User: A phenylalanine sits among the strands where a nanobody meets its target, an AsnC family transcriptional regulator from Acidianus.

The target is: MNLNESSGKPVSAIVLVNTDAGGEEEVYNRLREMKEVSQVFIVYGVYDVVAVVEASDMETLRNFISSSIRKIPKVRSTLTMIIMESKLQEKA

The starting binder is: QVQLVESGGGLVQAGGSLRLSCAASGFTSTILIMHWYRQAPGKEREWVAAITIEKGRTHYADSVKGRFTISRDNAKNTVYLQMNSLKPEDTAVYYCNVIALTPDLEVLQYWGQGTQVTVSA

Computed backbone of the complex, before any changes:
Amino acid sequence: MNLNESSGKPVSAIVLVNTDAGGEEEVYNRLREMKEVSQVFIVYGVYDVVAVVEASDMETLRNFISSSIRKIPKVRSTLTMIIMESKLQEKA
Amino acid sequence: QVQLVESGGGLVQAGGSLRLSCAASGFTSTILIMHWYRQAPGKEREWVAAITIEKGRTHYADSVKGRFTISRDNAKNTVYLQMNSLKPEDTAVYYCNVIALTPDLEVLQYWGQGTQVTVSA
Repeated sequence: MNLNESSGKPVSAIVLVNTDAGGEEEVYNRLREMKEVSQVFIVYGVYDVVAVVEASDMETLRNFISSSIRKIPKVRSTLTMIIMESKLQEKA
Repeated sequence: QVQLVESGGGLVQAGGSLRLSCAASGFTSTILIMHWYRQAPGKEREWVAAITIEKGRTHYADSVKGRFTISRDNAKNTVYLQMNSLKPEDTAVYYCNVIALTPDLEVLQYWGQGTQVTVSA
């Protein structure tokens, strides 16, 4: 399924990252250098770093996560949340 | 008390220009992306343009590429859509949309009330 039916709309995702102990800053710095990454934060909780990622389509997004993010030294695991605006609730 | 307020719409002849503004206020969540969408009478809402807040990366629908420019003013927490070379097909209500992330890692979206753009032949 094409998540962006408008021509040219990027696919956006939030990638939640767990790192090796003490690896948060290194992973943060590597992520913020990547063109596909529009924002990155160090967080406190179940995850250590959060990245906002854009890609032209879902396949490009999956490949970027698997081949670039997951291969950063000290990344232990990732969880991806795809942002899907097409069935949106309006906030009151 | 999140508010998104669009302004700058109006009636313009084909070939003309308008600049839309979207002022965002009251956000306690982290704003990630701001979009412009539009909806013509009897049609589904259509994505027009996007800008990411931190890096300012922009994206456009093919139907507006080269004619519309999205930009932002960080100091005013405001996003703009400069619309040039307007065509009757651009007639629609234009909506601002914000994607934000809560501290609990929930993704929320917010819509403005819209501003009418009418392009006469």

How should I read comparisons between designs?

Reply: Every structure and every effect on binding comes from computation, not experiment. Numbering runs sequentially along each chain, without an antibody scheme. Changes are always in the binder, and each design is built on and compared with the running best.

User: Binder Lys55 hydrogen-bonds to the target backbone at Arg32, Met34 and Val37, and binder Gln109 touches target Leu88. Quick check on lysine 55 to leucine with glutamine 109 to tyrosine: gain, loss, or wash?

Reply: A large predicted loss, with no reliable placement of the binder. Leucine cannot donate lysine's side-chain hydrogen bonds, a plausible cause, though the tyrosine may contribute.

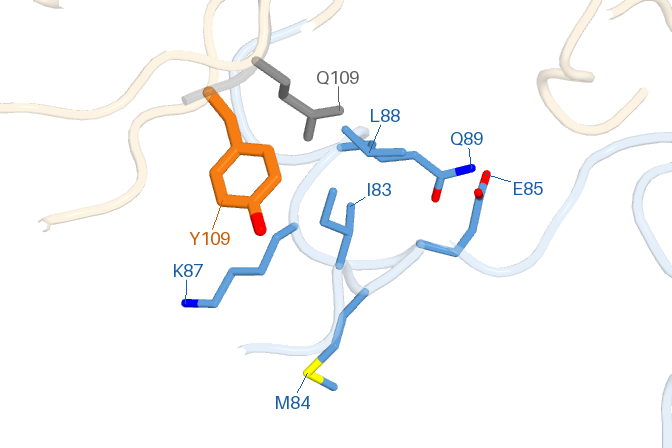
Glutamine 109 (gray) to tyrosine (orange), with target residues including Glu85 and Leu88 in blue. Only one of the repeated predictions is pictured each time, with dashes for its possible hydrogen bonds; the text counts only contacts that most of the models share.

User: In CDR2, Glu54 touches target Gln39, while Arg57 contacts target Lys35 and forms a salt bridge with the target's own Glu54. What is the expected affinity change for glutamate 54 to glycine with arginine 57 to asparagine?

Reply: A predicted increase, making this the running best. Gly54 hardly reaches the target, Asn57 hydrogen-bonds to target Glu54, and binder Lys55 gains a backbone bond with target Ser38. Smaller side chains may let the loop settle closer.

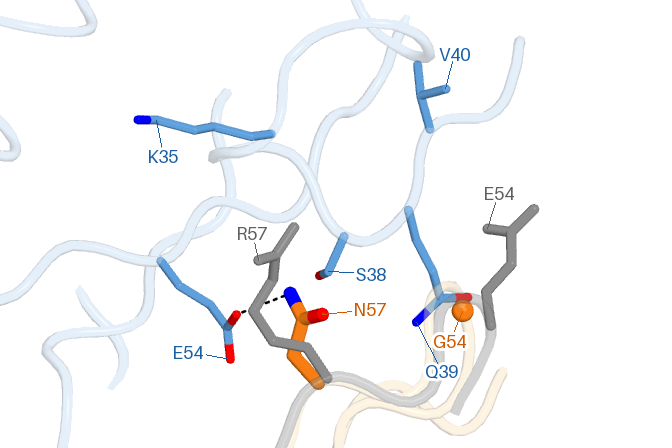
Glutamate 54 to glycine and arginine 57 to asparagine, near target Gln39 and Glu54.

User: Binder Leu32 touches target Ile14, Phe41 and Val52, and binder Ile99 touches target Ile83. What is the expected outcome of leucine 32 to isoleucine with isoleucine 99 to tryptophan?

Reply: Probably improved binding, and both carry forward. Ile32 keeps only Val52, but Trp99 spans target Ile83, Glu85 and Leu88, and binder Tyr37 gains a hydrogen bond to Glu85. The broad ring may bury more surface, though neither change is isolated.

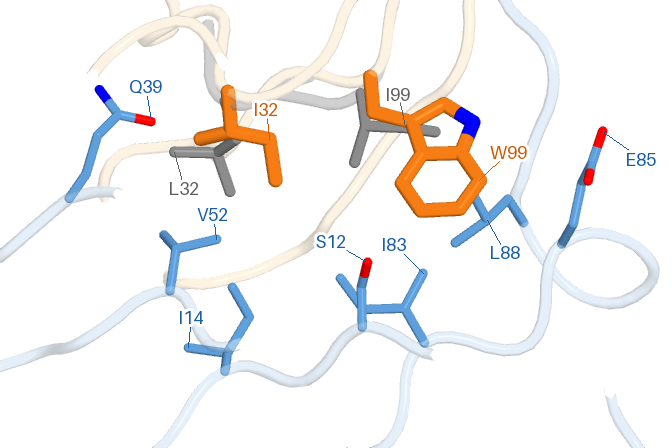
Leucine 32 to isoleucine and isoleucine 99 to tryptophan, near target Val52, Ile83 and Leu88.

User: Binder Ile32 rests on target Val52, and binder Gly54 grazes target Ser38 and Gln39. Does isoleucine 32 to leucine with glycine 54 to glutamine make a better binder?

Reply: No, a worse one is predicted. Leu32 regains target Phe41 and Gln54 bonds to target Val40's backbone, but binder Asn57 and His59 lose their hydrogen bonds to target Glu54. The new contacts may come with a less favorable seating of the loops.

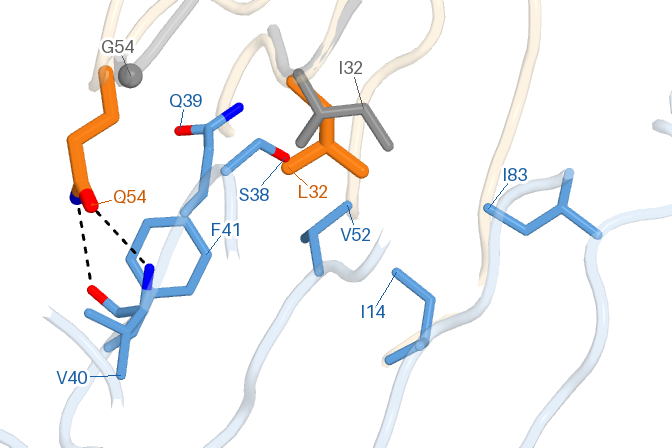
Isoleucine 32 to leucine and glycine 54 to glutamine, near target Val40, Phe41 and Val52.

User: Say we change only that lightly contacting glycine 54 to serine. Gain, loss, or no real change?

Reply: A predicted loss. Ser54 meets target Gln39, while binder Lys55 loses its backbone bond with target Ser38, and binder Asn57 and His59 lose theirs to the target's Glu54 side chain. Serine may shift the loop without offering enough in return.

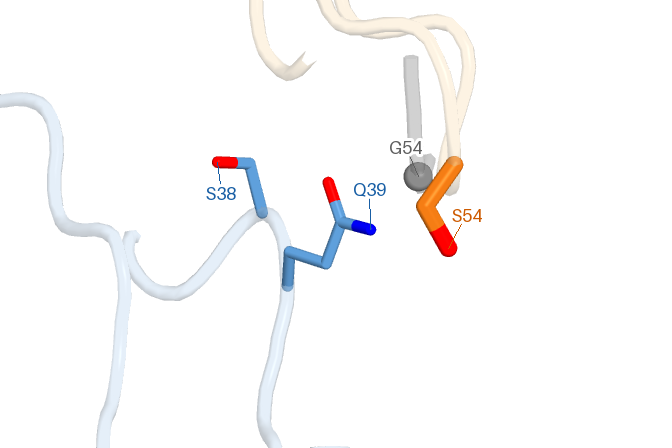
Glycine 54 to serine, beside target Ser38 and Gln39.

User: In CDR3, Leu105 lies against target Leu16 and Val50. Can leucine 105 to valine be regarded as beneficial?

Reply: No, it is predicted to be inconsequential, so leucine stays. Valine keeps both partners, suggesting that this hydrophobic patch accepts a shorter aliphatic side chain.

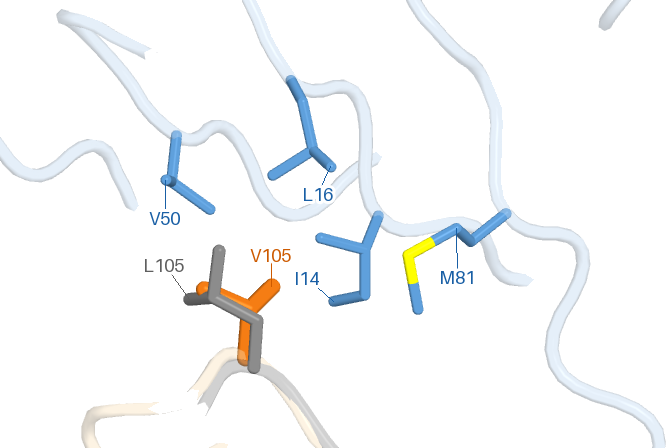
Leucine 105 to valine, beside target Leu16 and Val50.

User: Binder Asn57 bonds to target Glu54, and binder Val107 nestles among target Ile14, Ile83 and Leu88. Asparagine 57 to aspartate with valine 107 to isoleucine: gain, loss, or wash?

Reply: A computed loss. Ile107 keeps the same partners, but Asp57 merely brushes target Lys35, and neither it nor binder His59 bonds to target Glu54. Repulsion between carboxylates is a likely reason, although the bulkier isoleucine cannot be cleared.

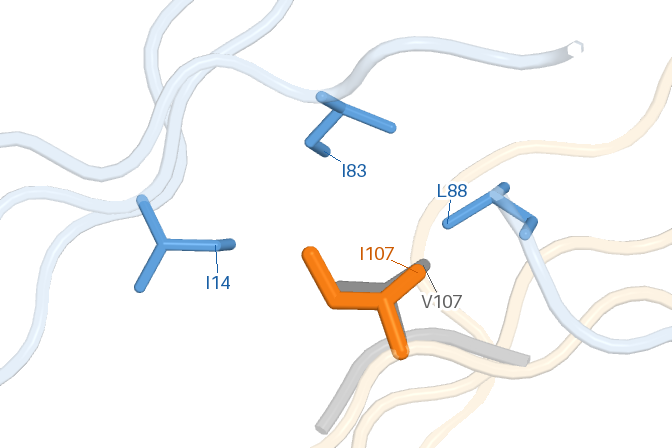
Valine 107 to isoleucine, among target Ile14, Ile83 and Leu88.

User: Next to Val107 and its hydrophobic cluster, binder Leu108 touches target Gln89 and Lys91. What affinity change is expected for valine 107 to tyrosine with leucine 108 to isoleucine?

Reply: A large predicted decrease. No trustworthy complex emerges, so there are no new contacts to read. Tyrosine may be too big for the space valine fills, but the two effects cannot be separated.

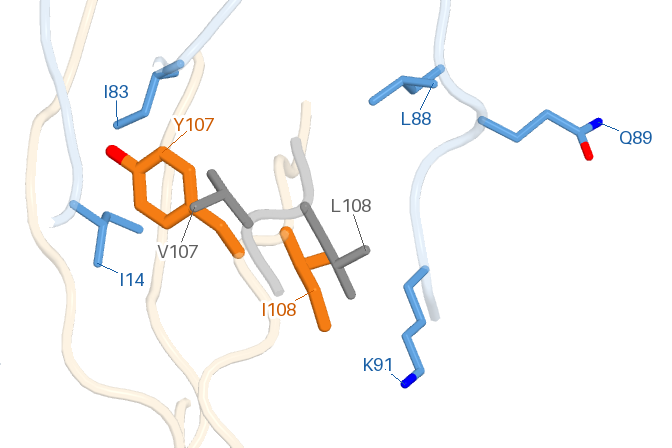
Valine 107 to tyrosine and leucine 108 to isoleucine, near target Ile83, Leu88 and Lys91.

User: Back beside target Ser38 and Gln39, what is the expected outcome of glycine 54 to glutamate?

Reply: Probably unchanged binding, so glycine stays. Glutamate touches target Gln39, and the same hydrogen bonds disappear as with serine, so their loss alone cannot explain serine's result. Binder Trp99 gains contact with target Ser12, which might compensate.

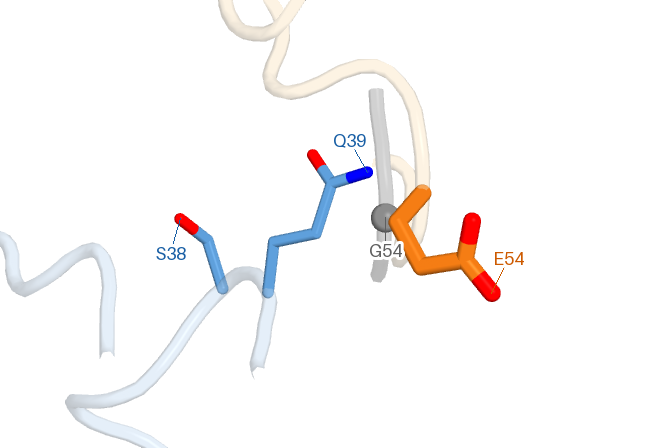
Glycine 54 to glutamate, beside target Ser38 and Gln39.

User: Binder Trp99 covers target Ile83, Glu85 and Leu88. Does tryptophan 99 to leucine make a better binder?

Reply: No, it is predicted to be about the same, and tryptophan stays. Leu99 holds Glu85 and Leu88 but not Ile83, and binder Tyr37 lets go of Glu85. Apparently a nonpolar side chain reaching Leu88 can serve without a ring.

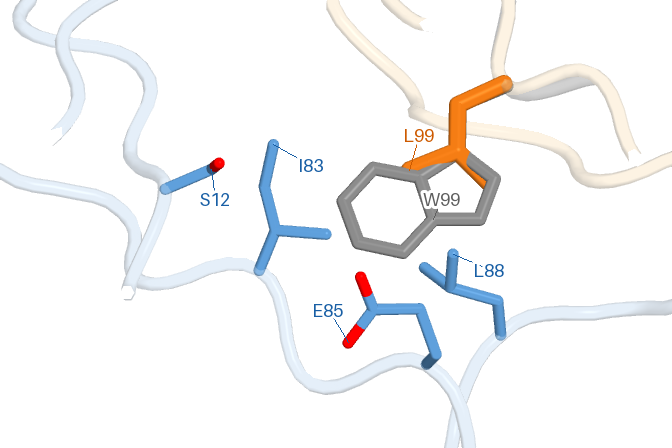
Tryptophan 99 to leucine, near target Ile83, Glu85 and Leu88.

User: Binder Ile31 grazes target Gln39, and binder Lys55 bonds to the target backbone where a helix ends. Say we change isoleucine 31 to glycine and lysine 55 to methionine. Gain, loss, or no real change?

Reply: A large predicted loss. Gly31 gains a backbone hydrogen bond to Gln39, but Met55 only leans on target Ser38, without lysine's hydrogen bonds. Exposed carbonyls at a helix end suit a positive donor, which methionine lacks. That inference also fits leucine at 55, though neither design changes lysine alone.

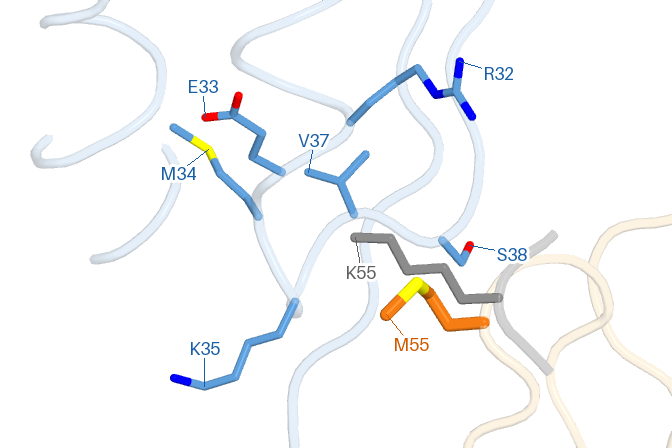
Lysine 55 to methionine, near target Arg32, Met34, Val37 and Ser38.

User: Binder Gly54 skims target Ser38, and binder Leu108 meets target Gln89 and Lys91. Can glycine 54 to asparagine with leucine 108 to tyrosine be regarded as beneficial?

Reply: No, it is predicted to be detrimental. Asn54 bonds to Ser38's backbone and Tyr108 keeps leucine's partners, while binder Thr30 leaves target Phe41. With contacts both gained and lost, the cause is unclear.

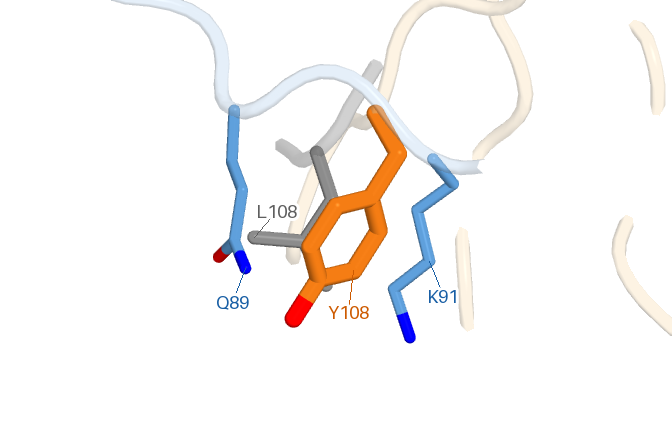
Leucine 108 to tyrosine, beside target Gln89 and Lys91.

User: In CDR1, Ile32 sits on target Val52 and Ile33 just reaches target Ser12. Isoleucine 32 to leucine with isoleucine 33 to leucine: gain, loss, or wash?

Reply: A large modelled loss. Leu32 makes a backbone bond to target Gln39 but leaves Val52, Leu33 stays marginal, and binder Asn57 loses its bond to target Glu54. The beta-branched isoleucines may help shape the loop, but the contacts hardly explain so large a drop.

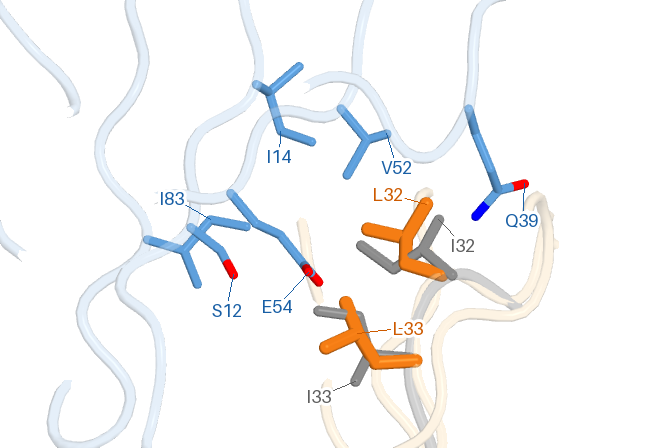
Isoleucines 32 and 33 to leucine, near target Ser12, Gln39 and Val52.

User: Binder Ile32 and Leu105 cover target Val52, Leu16 and Val50 between them. What affinity change is expected for isoleucine 32 to aspartate with leucine 105 to tyrosine?

Reply: A large predicted decrease, without a dependable binding arrangement. Burying a charge against Val52 is probably costly, and tyrosine may crowd the neighboring patch. Either could be responsible.

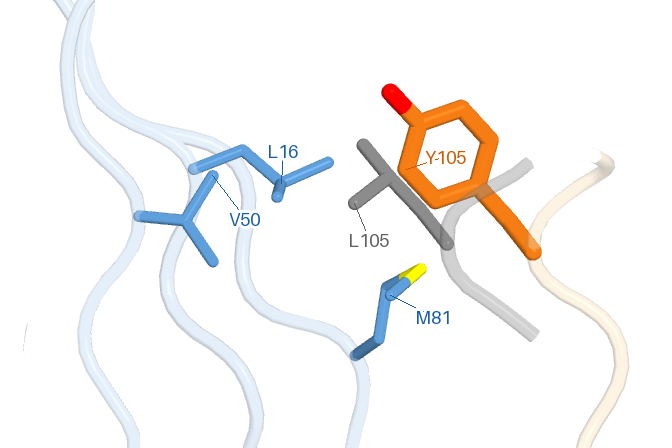
Leucine 105 to tyrosine, overlaid on the earlier design's pose, near target Leu16, Val50 and Met81.

User: Binder Thr52 rests against target Ser38. What is the expected outcome of threonine 52 to serine?

Reply: Probably improved binding, and this becomes the running best. Ser52 only skims target Ser38 and Glu54, so contacts do not explain the gain. Removing a methyl group may ease crowding under CDR2.

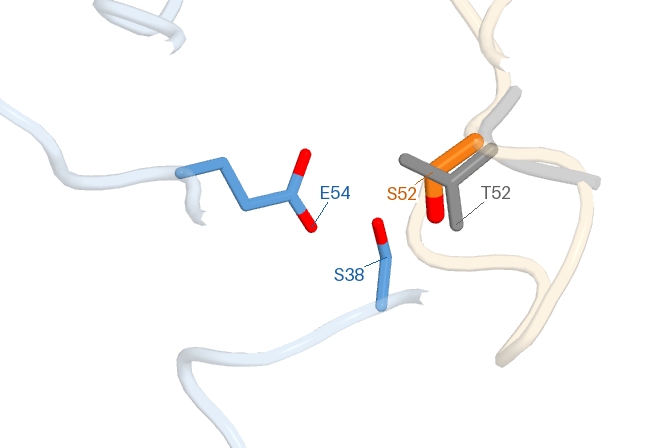
Threonine 52 to serine, beside target Ser38 and Glu54.

User: Binder Trp99 still spans target Ile83, Glu85 and Leu88. Does tryptophan 99 to phenylalanine make a better binder?

Reply: No, a worse one is predicted. Phe99 touches target Ile83, Met84 and Glu85 but misses Leu88, and binder Leu101, Leu105 and Val107 lose some hydrophobic packing. Since tryptophan and leucine both reach Leu88, fit seems to matter more than aromaticity.

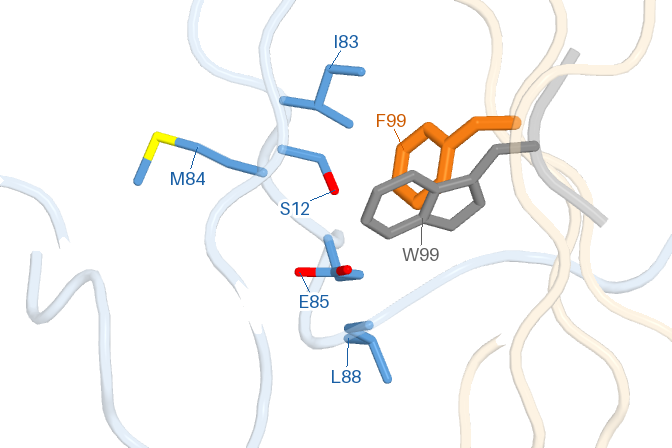
Tryptophan 99 to phenylalanine, near target Ile83, Met84, Glu85 and Leu88.

User: Binder Ile31 and Ile53 both graze target Gln39. Say we change isoleucine 31 to tyrosine and isoleucine 53 to glutamate. Gain, loss, or no real change?

Reply: A predicted loss. Tyr31 makes a backbone bond to Gln39 and Glu53 leans on it, but binder Lys55 loses packing against target Ser38, and binder Gln109 loses its bond to target Glu85's backbone. Engaging Gln39 may disturb more useful contacts.

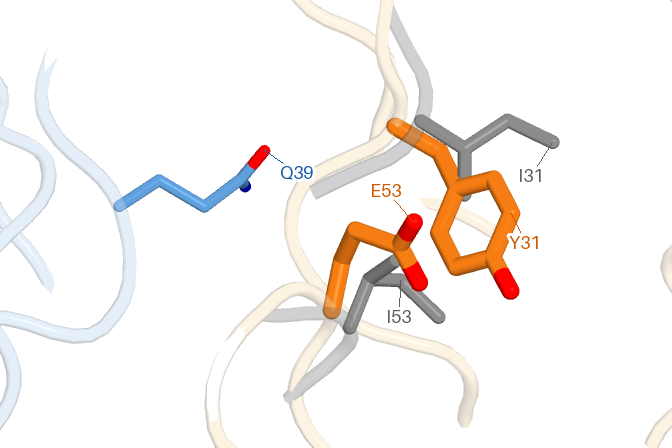
Isoleucine 31 to tyrosine and isoleucine 53 to glutamate, beside target Gln39.

User: Which design is best overall?

Reply: The one carrying Ile32, Ser52, Gly54, Asn57 and Trp99. It is predicted to bind far better than the start, with moderate confidence in the modelled interface.

Its sequence is: QVQLVESGGGLVQAGGSLRLSCAASGFTSTIIIMHWYRQAPGKEREWVAAISIGKGNTHYADSVKGRFTISRDNAKNTVYLQMNSLKPEDTAVYYCNVWALTPDLEVLQYWGQGTQVTVSA

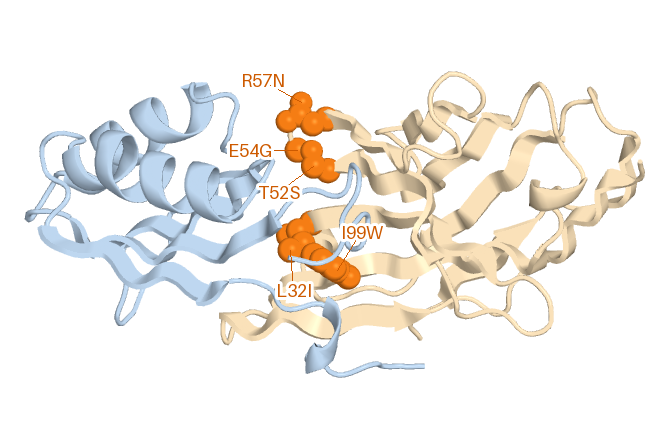
The whole complex, target pale blue and binder pale orange, with side chains differing from the start as orange spheres.

User: What does this target want from a binder?

Reply: The predictions favor a compact, polar CDR2. Lys55 donates hydrogen bonds to the target backbone at the helix end, Asn57 and His59 bond to target Glu54, and serine beats threonine at 52. Glycine suits 54, though glutamate does about as well.

They also favor nonpolar side chains over the target's hydrophobic surface: binder Ile32 on target Val52, leucine or valine at 105 on target Leu16 and Val50, binder Val107 among target Ile14, Ile83 and Leu88, and tryptophan or leucine at 99 reaching Leu88.

They disfavor serine at binder position 54 and phenylalanine at 99. Judging only from paired changes, they also argue against a nonpolar residue at 55, aspartate at 32 or 57, leucines at both 32 and 33, and tyrosine at 105 or 107.